The target was a GCN5-related N-acetyltransferase from Streptomyces: MIGGMANSPISAPTPRAASVATERLLLRPVRQADVPAITRLWTDPQVRHHLGGPVAEQVVRIRQRRVVGAPGVHAVVRAADGVLLGIVTVEPEAREGETEVSYQFLPEHWGHGYAREAVAAVVEATLAGTPSVVALTQEANHRSRRLLEAVGMTHVSSFVEYDAHQVLYRRSR

The starting binder was an 81-residue miniprotein: YDFDEMFERALKRLQEEFPPFSLEEYAEYREDFRELFENFMKEMRSRGLDLDSEEGVEELIRRWVEYMKRQLKGKDNSKED

The predicted pose of the binder on its target:
């Protein structure tokens, strides 16, 4: 039934990734030209250190085919020169009804505050439309934990998932 | 045991146990899943899993589904650096 499927094959309204600008960054939908750099986020051992290691080749191909224009996936681009730095992903109702944010940045761009700047902007934008936002990271990923705290999120629970000790952070309106 | 039969069983099990996956949504990636399953099966056989018994085939499928859950969800949407 076209009418029923057009209304909600997925039960919740899912906003598309909106363009967001910060002092140094543009966050926009993923384009085809971004795919080689984004693929590095899935295969680079430094990026994947706390993410369970490199993604299997066949799954990389699946992700490559689905990432362009994917809802909630923001390419993070440096405004001054157009270089892709990483991604920030927003998934509505992804974890027990709460919107979840995640991010990954290329190693050559670490250490400049880009991830904090991008994530802060996305968290603010997300909280304008939902009562809370969560993020999950490995307990051992101290850089990620410090970033989440710096953008106003607090540690609210811990558990084992994906063969690792996880910590869940939340920020509410 | 017929490879295609085992693969079909495995895909149905993945759909049953991992709701974000559906055969319809991922239909265009069937060859990728088939290749993953075949490689996984060869590795399990090399480690001594008995693929001539129903118990062994079920264990193969169980292990592959858990592997695929980690590949499709746990490494994608929840973890950051």
């Amino acid at each position: 039934m076209i009418g029923g499927m057009a209304n909600s094959p997925i039960s919740a309204p899912t906003p598309r990734a909106a363009s967001v600008a910060t002092e140094r960054l543009l966050l926009r939908p993923v384009r085809q030209a971004d795919v080689p750099a984004i693929t590095r986020l899935w295969t680079d051992p430094q990026v994947r250190h706390h993410l369970g290691g490199p993604v299997a080749e066949q799954v990389v191909r699946i992700r490559q085919r689905r990432v362009v224009g994917a809802p909630g996936v923001h390419a993070v681009v440096r405004a001054a020169d157009g270089v892709l730095l990483g991604i920030v992903t927003v998934e509505p109702e992804a974890r027990e009804g709460e919107t979840e944010v995640s991010y990954q940045f290329l190693p050559e761009h670490w250490g400049h505050g880009y991830a904090r700047e991008a994530v802060a902007a996305v968290v603010e934008a997300t909280l304008a439309g939902t009562p809370s936002v969560v993020a999950l990271t490995q307990e051992a990923n101290h850089r990620s934990r410090r970033l989440l705290e710096a953008v106003g999120m607090t540690h609210v629970s811990s558990f084992v998932e994906y063969d690792a000790h996880q910590v869940l952070y939340r920020r509410s309106r | 045991y017929d490879f295609d039969e085992m693969f079909e069983r495995a895909l149905k099990r993945l759909q049953e146990e991992f709701p974000p996956f559906s055969l319809e949504e991922y239909a265009e990636y069937r060859e990728d899943f088939r290749e993953l399953f075949e490689n996984f099966m060869k590795e399990m056989r090399s480690r001594g899993l008995d693929l001539d018994s129903e118990e062994g085939v079920e264990e193969l499928i169980r292990r592959w589904v858990e592997y695929m859950k980690r590949q499709l969800k746990g490494k994608d949407n929840s973890k950051e650096d």

The site centred on an arginine-rich target helix, where V59 and I62 offered a small hydrophobic patch among Q58, R61, R63, R65 and R66. The binder met it with helix 2 (E25, Y26, Y29, D32, F33, E35, L36) and with Q71 of helix 3, while its C-terminal tail reached target Y103 and W110. All structures and effects on binding here were computational predictions, not measurements.

Round 1 combined Y29Q and D32F in helix 2, and the predicted outcome was a loss of binding. Binder Y29 had rested against target I62 and R66, while D32 had lain against target Q58 and formed a salt bridge with R61. The variant could not be placed reliably. Losing either the ring or the charge could have been responsible.

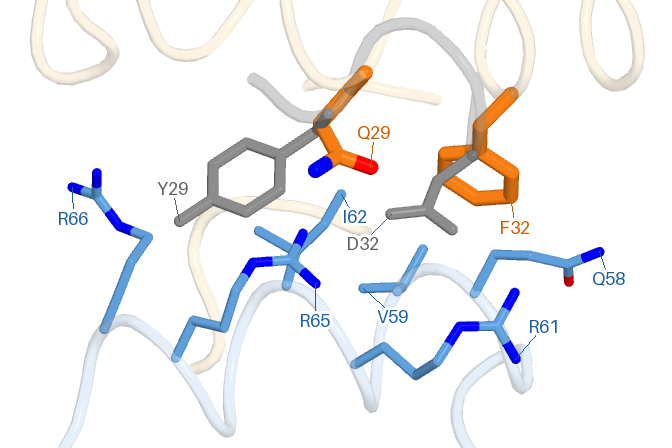
Y29Q and D32F near target Q58, R61, I62 and R66, with old side chains gray, new ones orange and target residues blue. Dashes in these pictures mark polar contacts in a single prediction; only those that persist from model to model count as bonds in the text.

Round 2 set S78D, in the tail, against the parent sequence, and predicted binding was a tie. The serine had no regular partner. In a shifted pose, the aspartate residue touched target Y103 and Q104 and hydrogen-bonded to the backbone of Y103 and F105. Binder K73 also approached target R95, a repulsion that may have cancelled any benefit. The serine stayed.

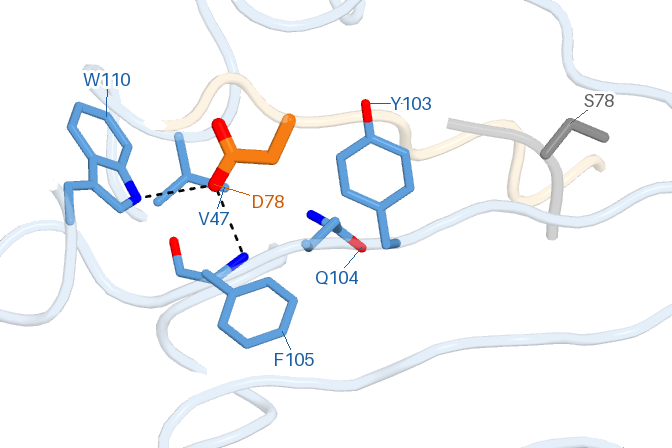
S78D with target Y103, Q104 and F105, the old binder superimposed on the new pose.

With L36M in helix 2 and L72K in helix 3, the round 3 complex was predicted to be less stable. Binder L36 had leaned on target Q58, and L72 had grazed target V59. No dependable pose emerged afterwards. A lysine may be unwelcome beside so basic a helix, but its effect could not be separated from the methionine's.

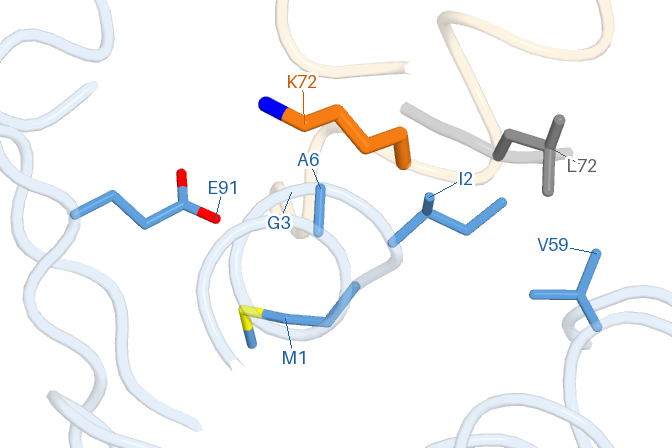
L72K, with target residues including V59 and E91.

In round 4, the computed outcome of E25R in helix 2 was no real change in binding. A salt bridge with target R66 gave way to two neighbouring positive charges, so that bridge probably contributed little. The substitution was not kept.

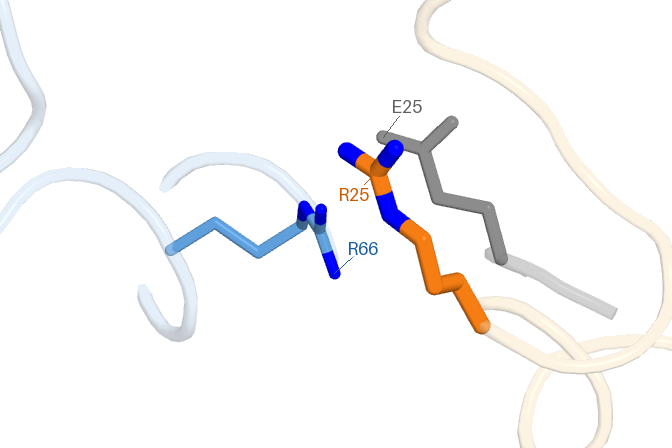
E25R beside target R66.

Round 5 compared E35N, also in helix 2, with the parent sequence, and neither had the advantage in predicted binding. The glutamate had lain against target Q58, which the shorter asparagine only brushed, while binder D81 picked up target G113. Close contact from position 35 seemed dispensable, though the glutamate stayed.

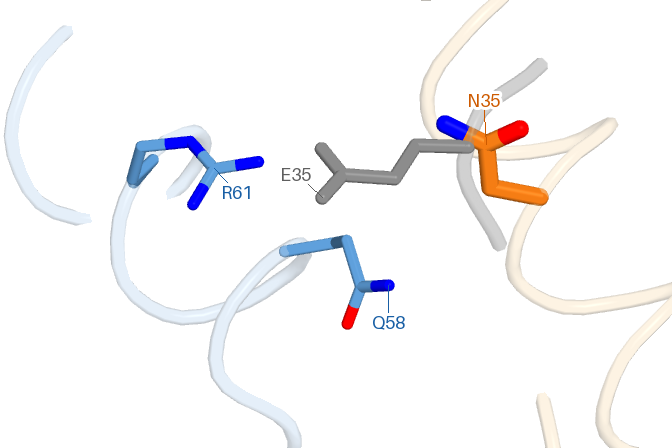
E35N with target Q58 and R61.

Given Y29E and K79F in round 6, the modelled complex was about as stable as before. Binder E29 still touched target I62 and formed salt bridges with R65 and R66, plausibly making up for the missing ring. In the tail, F79 met target H50, N141 and R143, where the lysine had made no lasting contact. Neither substitution was carried forward.

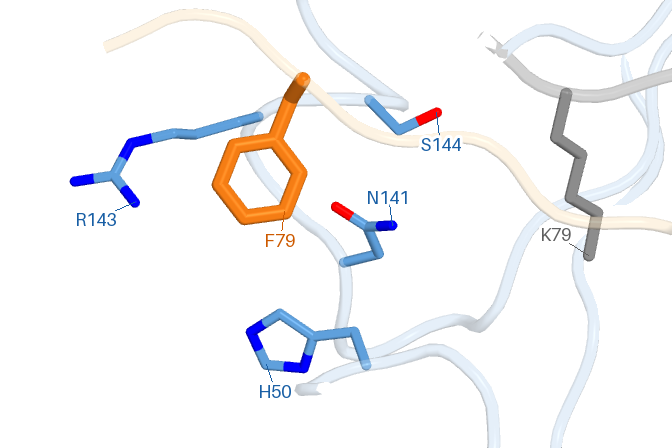
K79F with target H50, N141 and R143, the old binder overlaid on the new pose.

Round 7 made D81F at the C-terminus, and the predicted outcome was a large gain in binding. The aspartate had sat against target W110, whereas the phenylalanine lay against R143, and arginine's flat guanidinium makes a good partner for a ring. The pose shifted too: binder L36 reached target V59, Q71 added a hydrogen bond to target R63, and the L72 backbone bonded to target R66, which lost its bridge to binder E25. The benefit may have owed as much to this reseating as to the ring's own contact. This variant became the parent sequence.

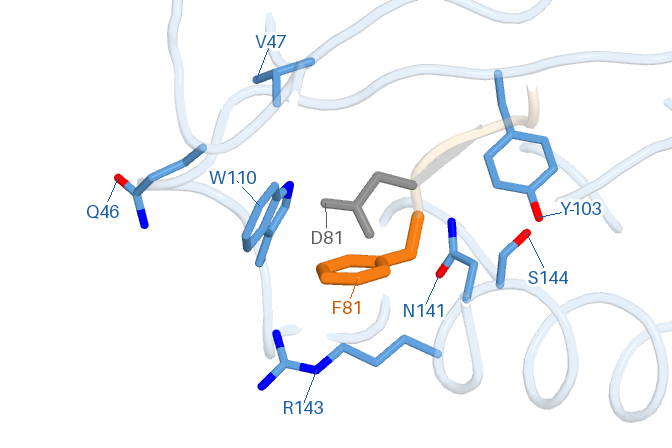
D81F with target residues including W110 and R143.

In round 8, P19S, in the loop before helix 2, tied with the new parent sequence in predicted binding. Neither proline nor serine engaged the target consistently. Binder F21 gained target I62 and R66, and E25 regained its bridge, but Y26 left target R66 and Y29 left target R61. The trade was apparently even, and the proline stayed.

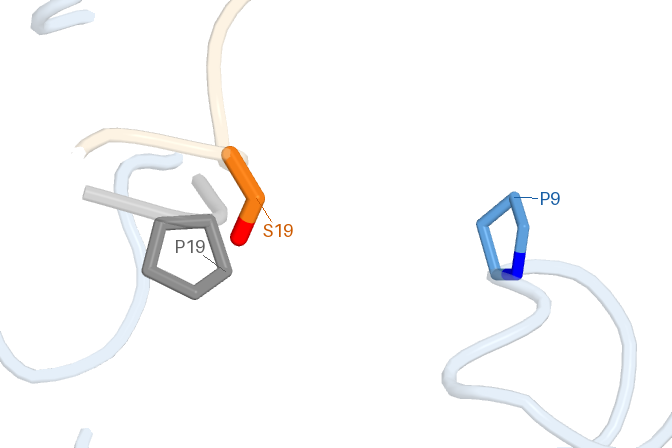
P19S with target P9.

Once the binder acquired P20V and R70Q in round 9, the complex was expected to be less stable. Loop residue P20 had skimmed target R66; in a shifted pose, the valine met target A6 and N7. Position 70, in helix 3, touched target Y162 either way. Changes elsewhere resembled those of the neutral round 8, so the contacts did not readily explain the loss.

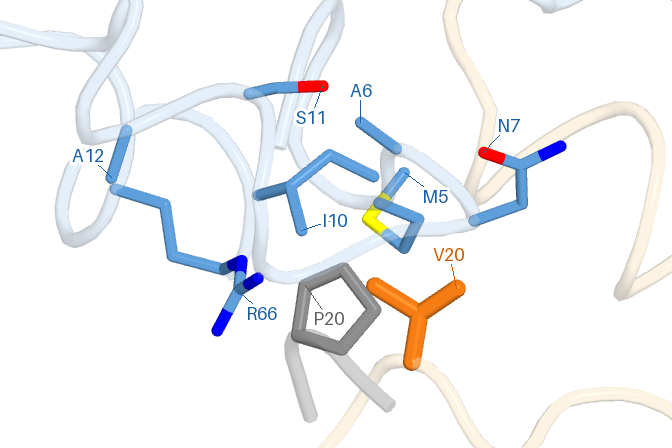
P20V with target A6, N7 and R66.

The predicted outcome of L72Q in round 10 was a large loss of binding. The leucine had nestled against target I62 and R66, its backbone hydrogen-bonded to the latter. The glutamine instead bonded to target Y162 as the binder moved. Position 72 probably needed a hydrophobic side chain to cover I62, a reading consistent with the lysine in round 3.

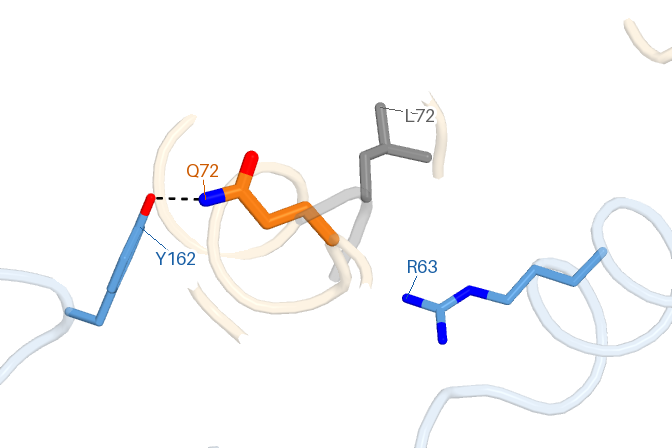
L72Q with target R63 and Y162, the old binder superimposed on the new pose.

Round 11 set the tail substitutions K79Y and E80D against the parent sequence, which held the advantage in predicted binding. Binder K79 gave up a salt bridge with target E100, and the tyrosine settled on target Y103 and S144. Position 80, only loosely engaged before, met target W110. The pose changed and binder L72 lost its packing against target R66. Either lost contact could have mattered, and neither substitution was tested alone.

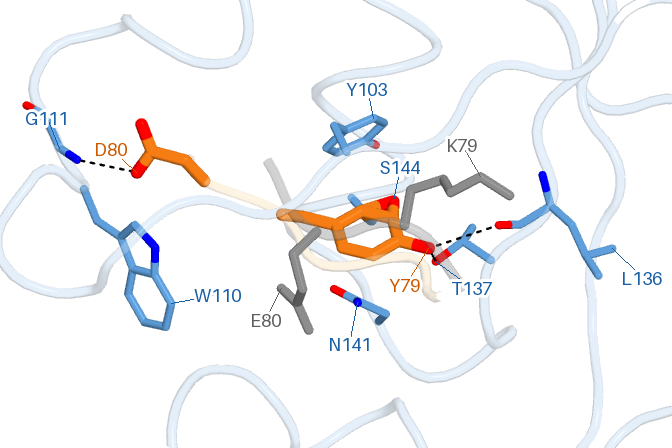
K79Y and E80D with target Y103, W110 and S144, the old binder overlaid on the new pose.

With Q71Y in round 12, the complex was predicted to be far less stable. The glutamine had fitted against target V59 and hydrogen-bonded to R63 through both side chain and backbone. The tyrosine variant had no convincing placement, suggesting that a bulky ring could not reproduce this snug polar fit.

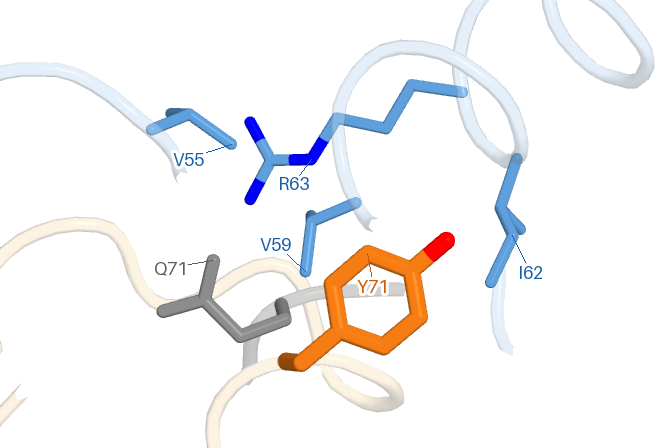
Q71Y with target V55, V59, I62 and R63.

Round 13 paired R70P with E80R, and the computed outcome was a severe loss of binding. Binder P70 still touched target Y162 and R80 found target G52, but the pose shifted and L72 let go of target R66. New salt bridges from binder E25 and E35 did not compensate. Proline may have distorted helix 3 just ahead of Q71 and L72, although the tail's charge reversal could also have contributed.

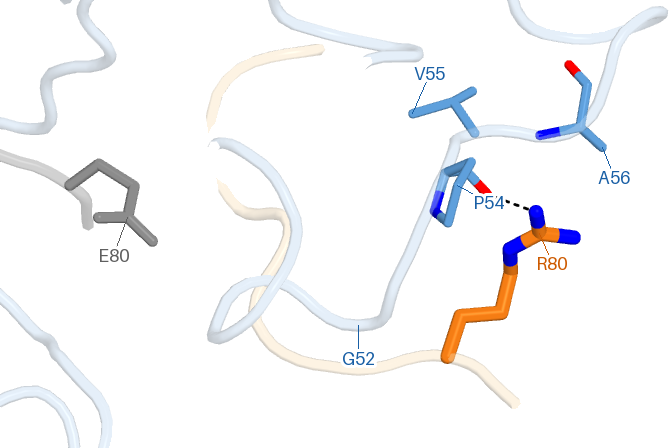
E80R with target G52, P54, V55 and A56, the old binder superimposed on the new pose.

Round 14 compared N77D with the parent sequence, and predicted binding favored the parent by a wide margin. This tail asparagine had lightly touched target L51, G52, Q138 and Y162; the aspartate brushed only L51. As the pose moved, binder Y29 lost target R61 and K73 lost target E91. Such faint contacts hardly explained so large an effect, though a negative charge may have been poorly accommodated here.

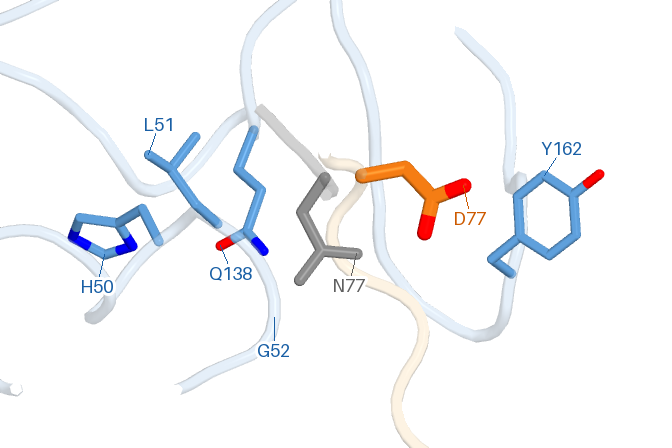
N77D with target L51, G52, Q138 and Y162.

With F21M and Y29F in round 15, the modelled complex was more stable. In the loop, M21 reached target R66, where F21 had lacked a steady partner. Binder F29, without the hydroxyl, kept target I62 and R65 but released R61. In the adjusted pose, target R66 traded binder Y26 and the L72 backbone bond for a salt bridge with E25, and the binder's N77 backbone bonded to target Q138. Both new side chains may have suited the nonpolar stems of the arginines, but the credit belonged to the pair, and both were carried forward.

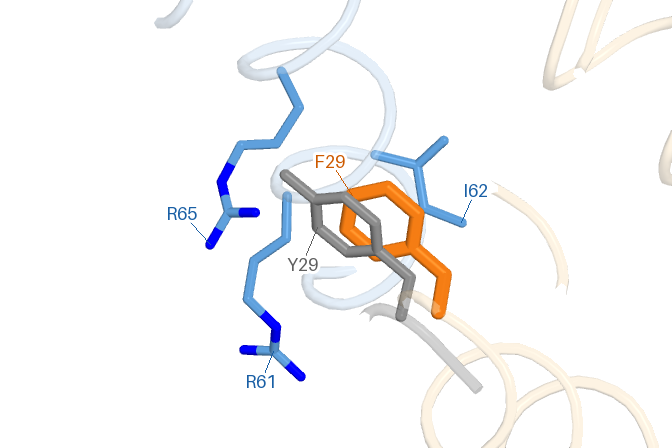
Y29F with target R61, I62 and R65.

In round 16, the predicted outcome of F29W was a large loss of binding. Where phenylalanine had sat firmly on target I62 and R65, tryptophan only grazed I62 and R66. Binder D76 gained target L51, but M21, E35 and L36 lost their packing against target R66, Q58 and V59, respectively. The indole was probably too large to let helix 2 seat properly.

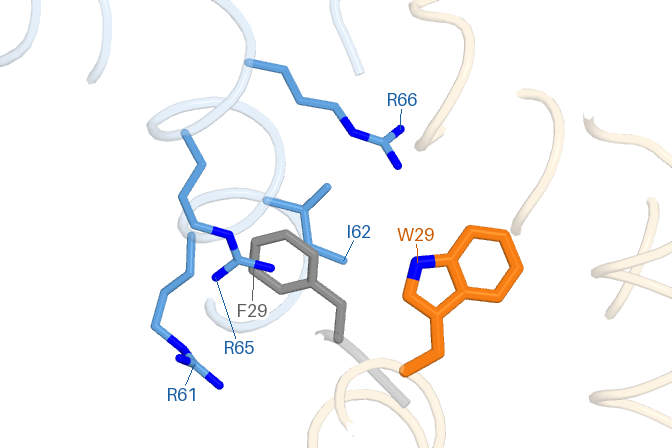
F29W with target R61, I62, R65 and R66.

The best design came from round 15, carried F21M, Y29F and D81F, and was predicted to bind far better than the start, with a confidently modelled interface: YDFDEMFERALKRLQEEFPPMSLEEYAEFREDFRELFENFMKEMRSRGLDLDSEEGVEELIRRWVEYMKRQLKGKDNSKEF

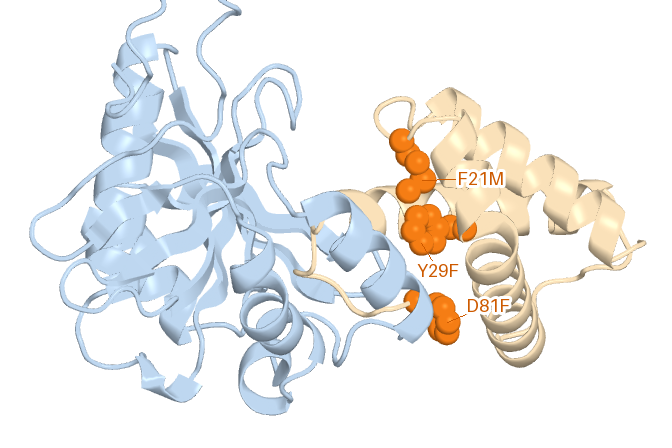
The whole final complex, with the target pale blue, the binder pale orange and side chains that differ from the start as orange spheres.

Overall, the predictions favored a binder that covered target V59 and I62 with F29, F33, L36 and L72, and held target R63 with Q71. Single substitutions argued most clearly for glutamine at 71, a hydrophobic residue at 72 and something smaller than tryptophan at 29. Around this core, binder E25, E28, D32 and D76 paired with target arginines, although the charge at 25 seemed expendable.

In the tail, binder K75 bridged to target E91 and E100, and a neutral N77 hydrogen-bonded to target L136, Q138 and Q166. Phenylalanine was strongly preferred to aspartate at 81, even though it was not among the final interface contacts. The models argued against tryptophan at 29, tyrosine at 71, glutamine at 72 and aspartate at 77 and, less certainly because they came with other substitutions, against phenylalanine at 32, proline at 70 and lysine at 72.